The target was a DUF4168 domain-containing protein from a Saprospiraceae bacterium, with this sequence: MKKTILLFVFGLLAIGSFAQHSSLEDQAAQATAELTERYQLNAEQATKMLYIQQTRLHNIASVAELEASDPQTYIKKMKSIQSGMETSVQMLLDEEQVKVFYNELIKRRQRQADLARKMQDEGATPQQIELALVNME

Its binding site lay on helices, and the work began from a 63-residue minibinder: DDDDLDDEELIPLFAREARKLKREGRENGPSDFLRFALELLARNGADDLINVVYPLYFIAFVD

The two are predicted to dock like this:
């Protein structure tokens, strides 16, 4: 009876750790599946895209606490994470695929400009706007 | 500090060098890329950008 209870507690802890890792891996896999369809990636490209998305999500998680404690550093690091991800994707893609990438980049820039304009009209500070922009999808 | 490149200036330089060395196809291209990138990070105090350099290395030089 005591051995069974101990195994259950250890199993519960292991399940917790496993679920946390699976959540990041699941998010990376989902992002990769969406981008595979969007860019029509082949198998080699999809494998590299998974690495790009895993790296992005890991880097975001590593700076998450800075949003409250040091928002200026958070903004800088989030911009670098996004720029690095975009650069890696552009290098991965062939000439036809990169046309889709540029169209998506333009759409994202337009969404950023719209968000910034709305927040400025609502009286948001520059830092509030920058935080919203780096947290935008 | 005033002459240091920021992240938005550094990231394209890493990508351009990776593309160049991949195109040239020399045996020492991958190690030359890492030497270039590490020297540039050190000059600009930008060590956290190693997290950009490694994905570019992987995409450019690893099958």
């Amino acid at each position: 009876m005591k051995k069974t209870i101990l195994l259950f507690v250890f199993g519960l802890l292991a399940i917790g750790s496993f679920a946390q890792h699976s959540s990041l891996e699941d998010q990376a896999a989902q992002a990769t599946a969406e981008l595979t369809e969007r860019y029509q990636l082949n198998a080699e490209q999809a494998t590299k895209m998974l690495y790009i998305q895993q790296t992005r999500l890991h880097n975001i998680a590593s700076v998450a606490e800075l949003e409250a404690s040091d928002p200026q550093t958070y903004i800088k690091k989030m911009k670098s994470i996004q720029s690095g991800m975009e650069t890696s994707v552009q290098m991965l893609l062939d000439e036809e695929q990169v046309k889709v990438f540029y169209n998506e980049l333009i759409k994202r820039r337009q969404r950023q400009a719209d968000l910034a304009r709305k927040m400025q009209d609502e009286g948001a500070t520059p830092q509030q706007i920058e935080l919203a922009l780096v947290n935008m999808e | 500090d005033d002459d240091d490149l920021d992240d938005e200036e550094l990231i394209p330089l890493f990508a351009r060098e990776a593309r160049k060395l991949k195109r040239e196809g020399r045996e020492n291209g991958p190690s030359d890329f890492l030497r270039f990138a590490l020297e540039l990070l050190a000059r600009n105090g930008a060590d956290d950008l190693i997290n950009v350099v490694y994905p570019l290395y992987f995409i450019a030089f690893v099958d």

One stretch of the site ran from Glu44 to Asn59, the other from Lys77 to Leu92. It combined small residues such as Ser80, Gly84 and Ser88 with the larger, more hydrophobic Tyr51, Ile52, Met91 and Leu92, and the binder met it with its first and third helices. All structures and changes in binding described here came from computation, and none was checked by experiment.

The first design changed binder isoleucine 11 to valine and leucine 56 to glutamine. Ile11 had rested on target Ser83, Gly84 and Thr87, and Leu56 on target Ser88 and Met91. The pair was predicted to impair binding greatly, leaving the starting design as the running best. No reliable complex emerged, so contacts could not explain the loss, although burying a polar amide in place of leucine may have been costly.

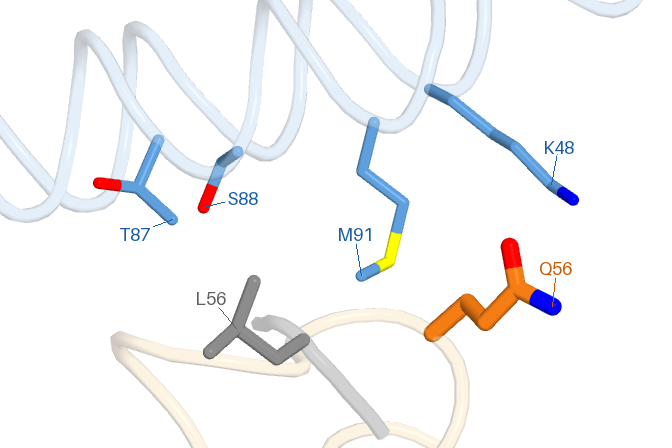
Leucine 56 to glutamine, overlaid on the earlier pose, with the old side chain gray, the new one orange, and target Lys48, Thr87, Ser88 and Met91 blue. Here and below, any dashes link polar atoms that lie close in one sampled model; the description keeps to bonds found in a majority of the models.

The second design changed aspartate 7 to glutamate and arginine 19 to histidine, both in the binder's first helix. Asp7 had hydrogen-bonded to target Ser80, while Arg19 lay against target Met91. These edits were expected to hurt and were dropped. Glu7 kept the hydrogen bond, touched target Lys76 and formed a salt bridge with target Lys77, and His19 still met Met91. The contacts gave no clear reason for the decline.

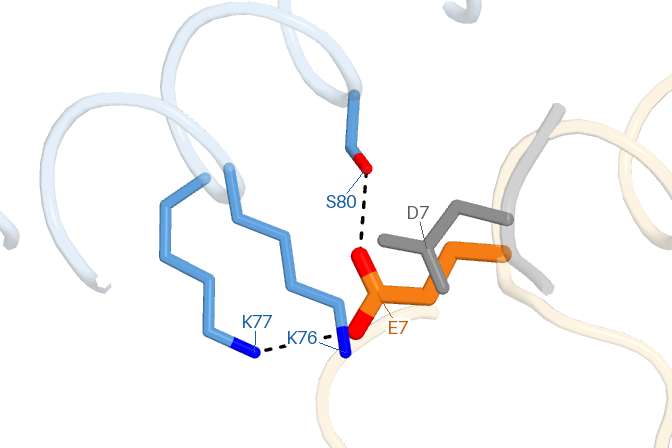
Aspartate 7 to glutamate, with target Lys76, Lys77 and Ser80.

Next came leucine 38 to alanine in the second helix and valine 52 to isoleucine in the third. Leu38 had made no consistent contact, and Val52 had covered target Gly84. The design was predicted to improve binding and became the running best. Binder Ile52 reached target Ser80 as well as Gly84, while binder Asn51 eased away from target Asn59. The extra methyl group may have filled space beside these small residues, but neither edit was tested alone.

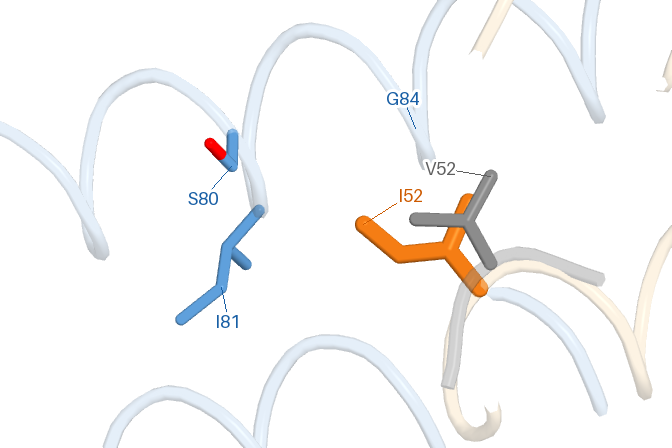
Valine 52 to isoleucine, with target Ser80, Ile81 and Gly84.

The fourth design changed tyrosine 54 to leucine, at a third-helix position that only grazed target Tyr51. Predicted binding was essentially unchanged, and the edit was not kept. Leucine made similarly slight contact, suggesting that the binder's ring had contributed little.

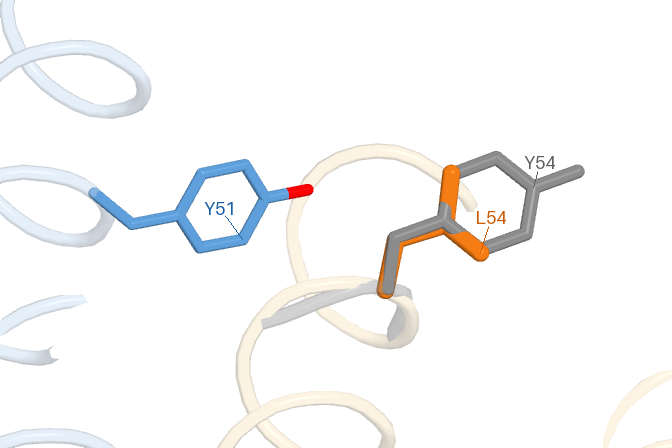
Tyrosine 54 to leucine, beside target Tyr51.

The fifth paired asparagine 51 to arginine with valine 62 to tyrosine. Asn51 had brushed target Thr55 and Asn59, and Val62, in the terminal loop, had made a backbone hydrogen bond with target Lys48. Together they were predicted to diminish binding sharply. Arg51 leaned on Asn59 and the backbone bond survived, but binder Ala18 lost target Met91 and binder Ile52 lost target Gly84. The bulkier side chains may have shifted the binder, and both were discarded.

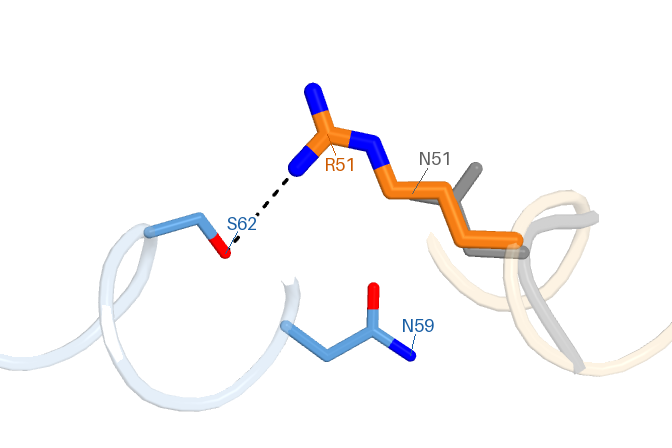
Asparagine 51 to arginine, with target Asn59 and Ser62.

The sixth design changed isoleucine 11 to glutamine and leucine 49 to methionine. Ile11 had sat over target Ser83, Gly84 and Thr87, whereas Leu49, in the third helix, scarcely reached target Ser80. This combination was expected to hurt badly, so the running best stood. The binder could not be placed with confidence. Losing a hydrophobic side chain at position 11 was a plausible but unproven cause.

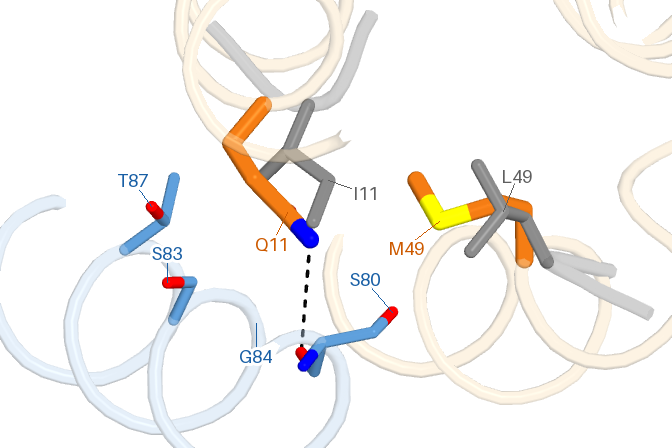
Isoleucine 11 to glutamine and leucine 49 to methionine, with target Ser80, Ser83, Gly84 and Thr87.

Another design combined isoleucine 11 to alanine, over that same patch, with proline 55 to methionine in the third helix. Pro55 had contacted target Tyr51 and Thr55. The edits were predicted to impair binding and were set aside. Ala11 retained only Thr87, while Met55 spread across target Ile52, Thr55, Gly84 and Ser88. The first helix appeared to shift: Asp7 exchanged target Ser80 for Lys76, Glu8 gained target Lys79 and Ser83, and Ala18 left target Met91. That rearrangement may have outweighed methionine's wider reach.

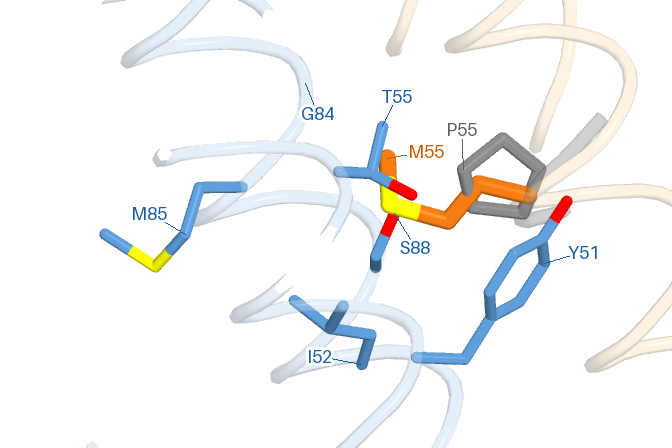
Proline 55 to methionine, with target Tyr51, Ile52, Thr55, Gly84, Met85 and Ser88.

The eighth design changed binder isoleucine 52 to histidine and phenylalanine 58 to aspartate. The isoleucine had touched target Ser80 and Gly84, and the phenylalanine target Lys48 and Tyr51. Little change in binding was expected, and neither edit was retained. His52 met target Ile81 and Gly84, while Asp58 kept Tyr51 and formed a salt bridge and a backbone hydrogen bond with Lys48. Binder Asn51 gained a hydrogen bond to target Asn59, but binder Leu56 lost target Thr87 and binder Ile59 lost its backbone bond with Lys48. Gains and losses perhaps cancelled.

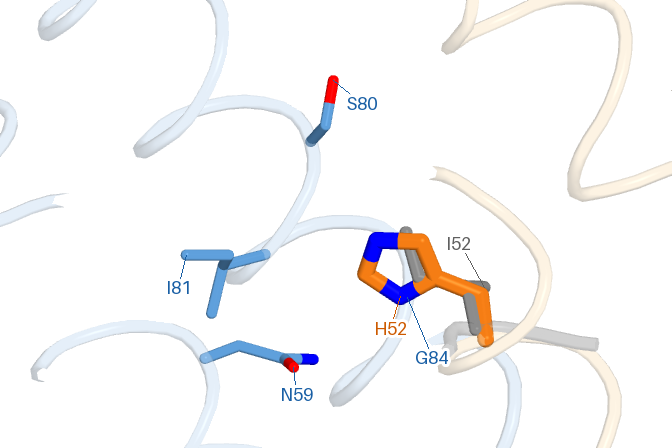
Binder isoleucine 52 to histidine, with target Asn59, Ser80, Ile81 and Gly84.

A single edit, phenylalanine 58 to leucine, then replaced the same third-helix ring against target Lys48 and Tyr51. It was predicted to diminish binding and was rejected. Leu58 held only Tyr51, and binder Ile52 lost target Gly84. Leucine probably covered less surface than the ring and, unlike aspartate, offered the lysine no compensating charge.

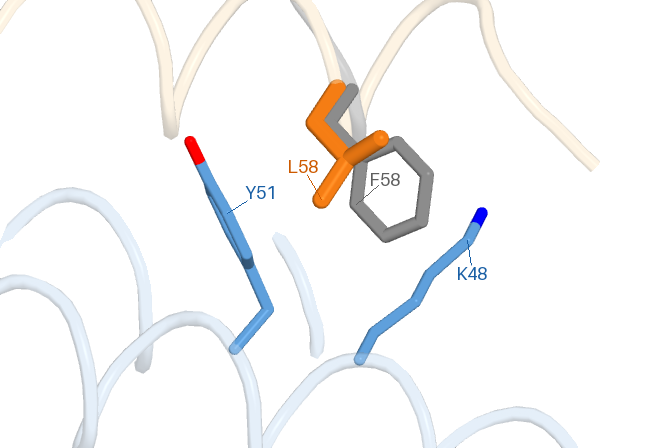
Phenylalanine 58 to leucine, with target Lys48 and Tyr51.

The tenth design changed glutamate 8 to leucine in the first helix and aspartate 63 to proline at the binder's end. Glu8 had lacked a steady partner, and Asp63 had lain near the likewise negative target Glu44. The pair was expected to help, and both edits entered the running best. Leu8 settled against target Lys79 and Pro63 lightly touched target Glu44 and Lys48, although binder Ala18 lost target Met91. Relief of charge repulsion, contact with lysine's hydrocarbon stem, or both could have accounted for the gain.

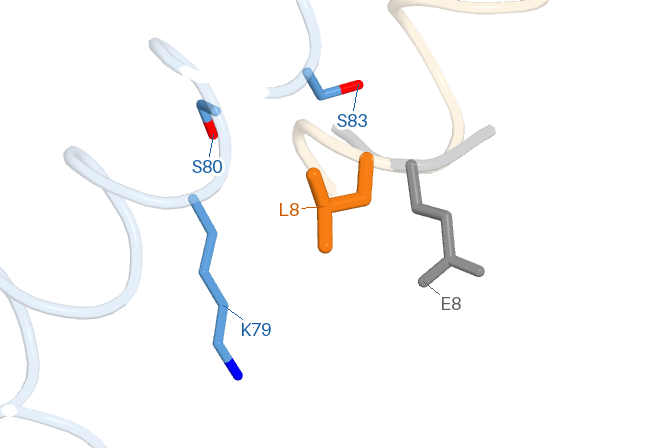
Glutamate 8 to leucine, with target Lys79, Ser80 and Ser83.

Leucine 56 to glutamine was next combined with valine 62 to isoleucine. Leu56 had nestled among target Thr87, Ser88 and Met91, and Val62 had its backbone bond with target Lys48. The edits were predicted to impair binding severely and were not kept. No dependable pose was found. Both designs containing Gln56 had now behaved this way, suggesting a need for a nonpolar residue there, though each carried a second edit.

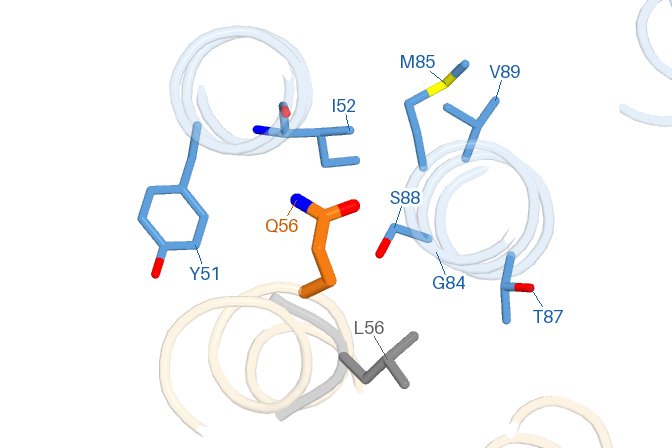
Leucine 56 to glutamine, overlaid on the earlier pose, with target residues including Gly84, Thr87 and Ser88.

The twelfth design changed aspartate 7 to glutamate and isoleucine 11 to methionine. Asp7 had hydrogen-bonded to target Ser80, and Ile11 had spanned target Ser80, Ser83, Gly84 and Thr87. Expected to hurt greatly, the pair was dropped. Glu7 preserved aspartate's contacts and Met11 lost only Ser80, which hardly explained so large an effect. Flexible methionine may have fitted this patch less snugly than branched isoleucine.

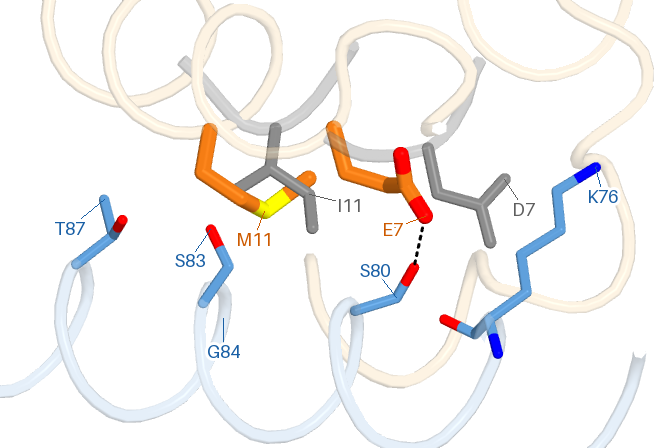
Isoleucine 11 to methionine and aspartate 7 to glutamate, with target Lys76, Ser80, Ser83, Gly84 and Thr87.

The thirteenth changed binder asparagine 51 to threonine and returned isoleucine 52 to valine. The asparagine had skimmed target Thr55 and Asn59, and the isoleucine had covered target Ser80 and Gly84. These edits were predicted to diminish binding, and the running best remained. Thr51 gained a hydrogen bond to Asn59, but Val52 no longer reached Ser80. This supported, without proving, a benefit from isoleucine in the third design.

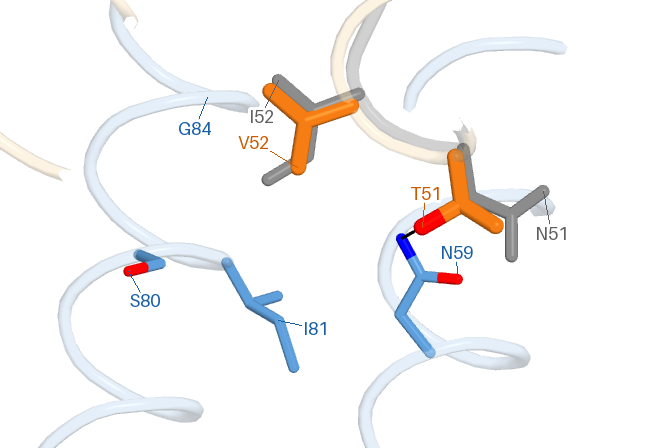
Binder isoleucine 52 to valine and asparagine 51 to threonine, with target Asn59, Ser80, Ile81 and Gly84.

Proline 55 to valine was then tried alone, where the proline had met target Tyr51 and Thr55. The edit was predicted to boost binding and was carried into the running best. Val55 kept both partners and added target Ile52. Binder Ala18 regained target Met91 and binder Asn51 hydrogen-bonded to target Asn59, while binder Ile52 and Leu56 gave up target Ser80 and Thr87, respectively. Valine probably improved the hydrophobic fit, and it may have steadied the helix by supplying the backbone amide hydrogen that proline lacks.

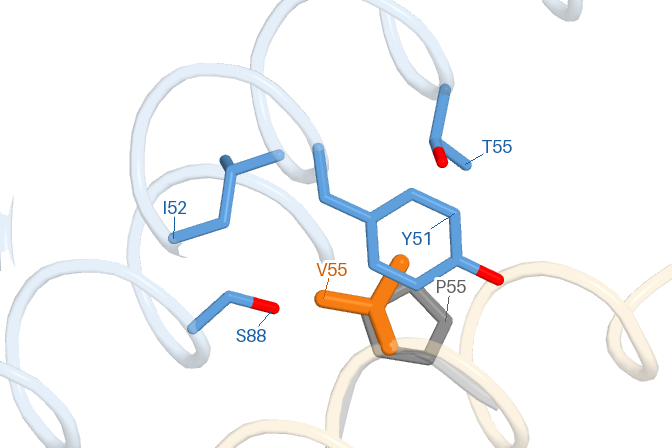
Proline 55 to valine, with target Tyr51, Ile52, Thr55 and Ser88.

The fifteenth design changed tyrosine 54 to asparagine and phenylalanine 58 to histidine. Tyr54 had just reached target Tyr51, and Phe58 had lain against both Tyr51 and target Lys48. The pair was expected neither to help nor to hurt and was not adopted. Asn54 remained peripheral, and His58 contacted only Tyr51. Leucine had also lost Lys48 but fared worse, so a flat ring may have suited Tyr51 better.

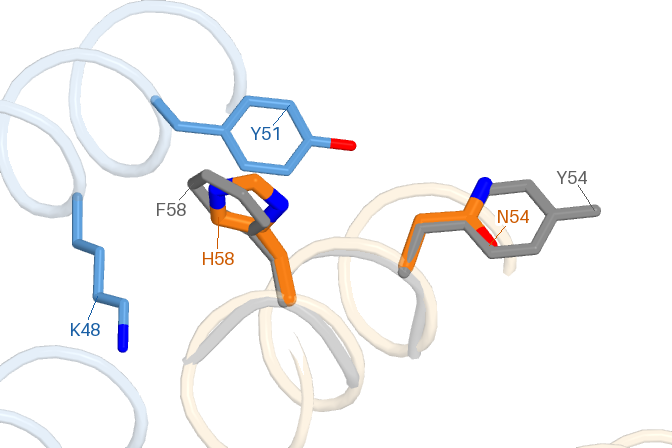
Phenylalanine 58 to histidine and tyrosine 54 to asparagine, with target Lys48 and Tyr51.

Valine 55 to phenylalanine was next paired with phenylalanine 58 to isoleucine. Val55 had touched target Tyr51, Ile52 and Thr55, and Phe58 target Lys48 and Tyr51. The combination was predicted to impair binding greatly and was discarded. Without a trustworthy pose, crowding at position 55 and loss of the ring at 58 remained only possible explanations.

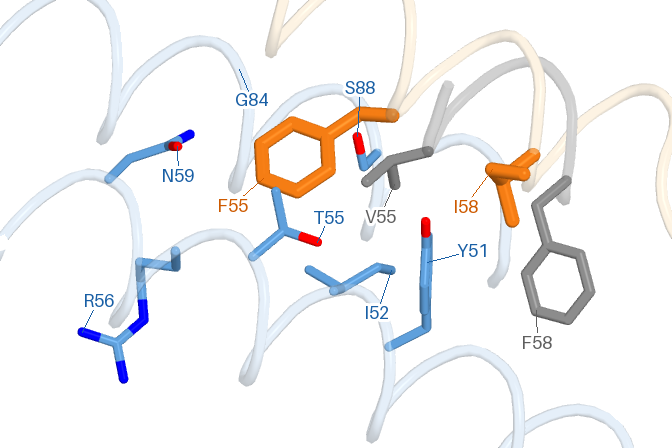
Valine 55 to phenylalanine and phenylalanine 58 to isoleucine, with target residues including Tyr51, Ile52 and Thr55.

The seventeenth design changed alanine 15 to proline and isoleucine 59 to valine. Ala15 had grazed target Thr87 and Met91. Ile59, in the third helix, had fitted among target Ile52, Ser88, Met91 and Leu92 and made a backbone hydrogen bond with target Lys48. The edits were expected to hurt severely, and the running best held. No convincing complex was modelled. Proline may have disrupted the first helix, or the shorter valine may have left a gap.

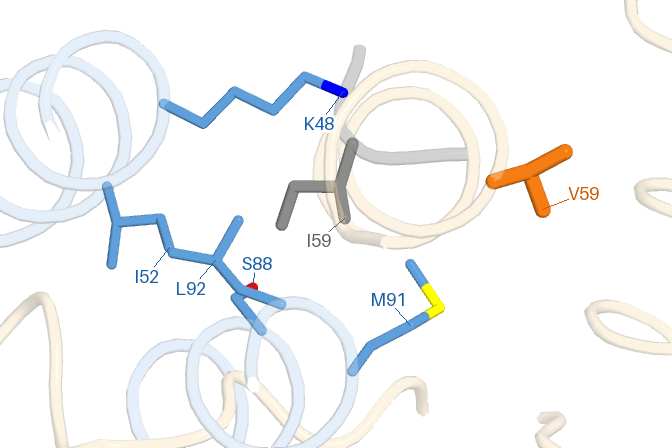
Isoleucine 59 to valine, overlaid on the earlier pose, with target Lys48, Ile52, Ser88, Met91 and Leu92.

The eighteenth changed aspartate 7 to glutamine and arginine 19 to leucine. Asp7 had rested on and hydrogen-bonded to target Ser80, and Arg19 had contacted target Met91. This pair was predicted to diminish binding and was not kept. Gln7 retained only the hydrogen bond, and Leu19 still met Met91. Binder Leu8 picked up target Lys79 again, but binder Ala18 lost Met91, so the first helix may have sat less well.

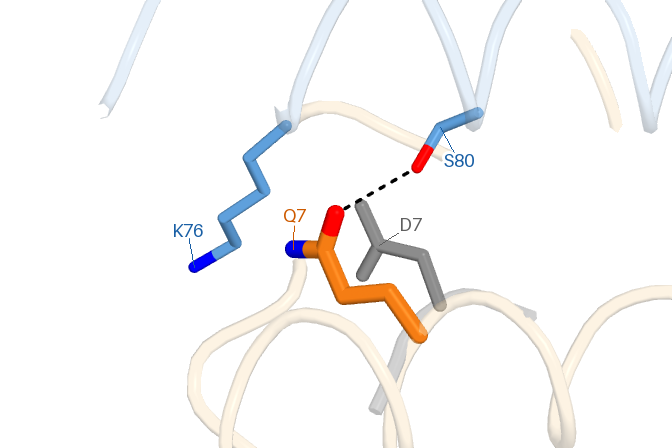
Aspartate 7 to glutamine, with target Lys76 and Ser80.

The overall best was the fourteenth design, which had a confidently modelled interface and was predicted to bind far better than the start. It carried leucine 38 to alanine, valine 52 to isoleucine, glutamate 8 to leucine, aspartate 63 to proline and proline 55 to valine.

Its sequence was: DDDDLDDLELIPLFAREARKLKREGRENGPSDFLRFAAELLARNGADDLINIVYVLYFIAFVP

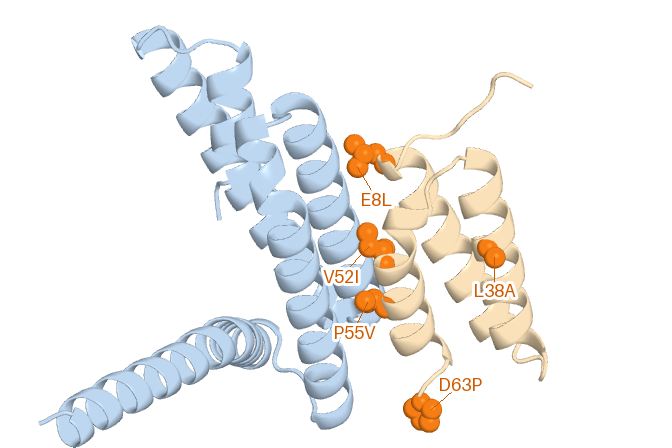
The final complex, with the target pale blue, the binder pale orange, and side chains that differ from the start as orange spheres.

Against this target, the predictions favored closely fitted, branched hydrophobic side chains: binder Ile11 and Ile52 around target Gly84, binder Val55 against target Tyr51, Ile52 and Thr55, and binder Leu56 and Ile59 around target Ser88 and Met91. Of the retained edits, only valine at 55 showed its benefit alone. Phenylalanine suited binder position 58, although histidine and aspartate were tolerated in paired edits, and position 54 appeared permissive. Around this core, binder Asp7, Asp48 and Asn51 made polar contacts with target Ser80, Lys77 and Asn59, respectively, and backbone hydrogen bonds held target Lys48.

The predictions also favored jointly removing the binder's acidic side chains at 8 and 63, the latter near target Glu44. They disfavored leucine at 58 and, on evidence from paired edits only, replacing Ile11 or Asp7, putting glutamine at 56 or a large residue at 55, and combining proline at 15 with a shorter side chain at 59.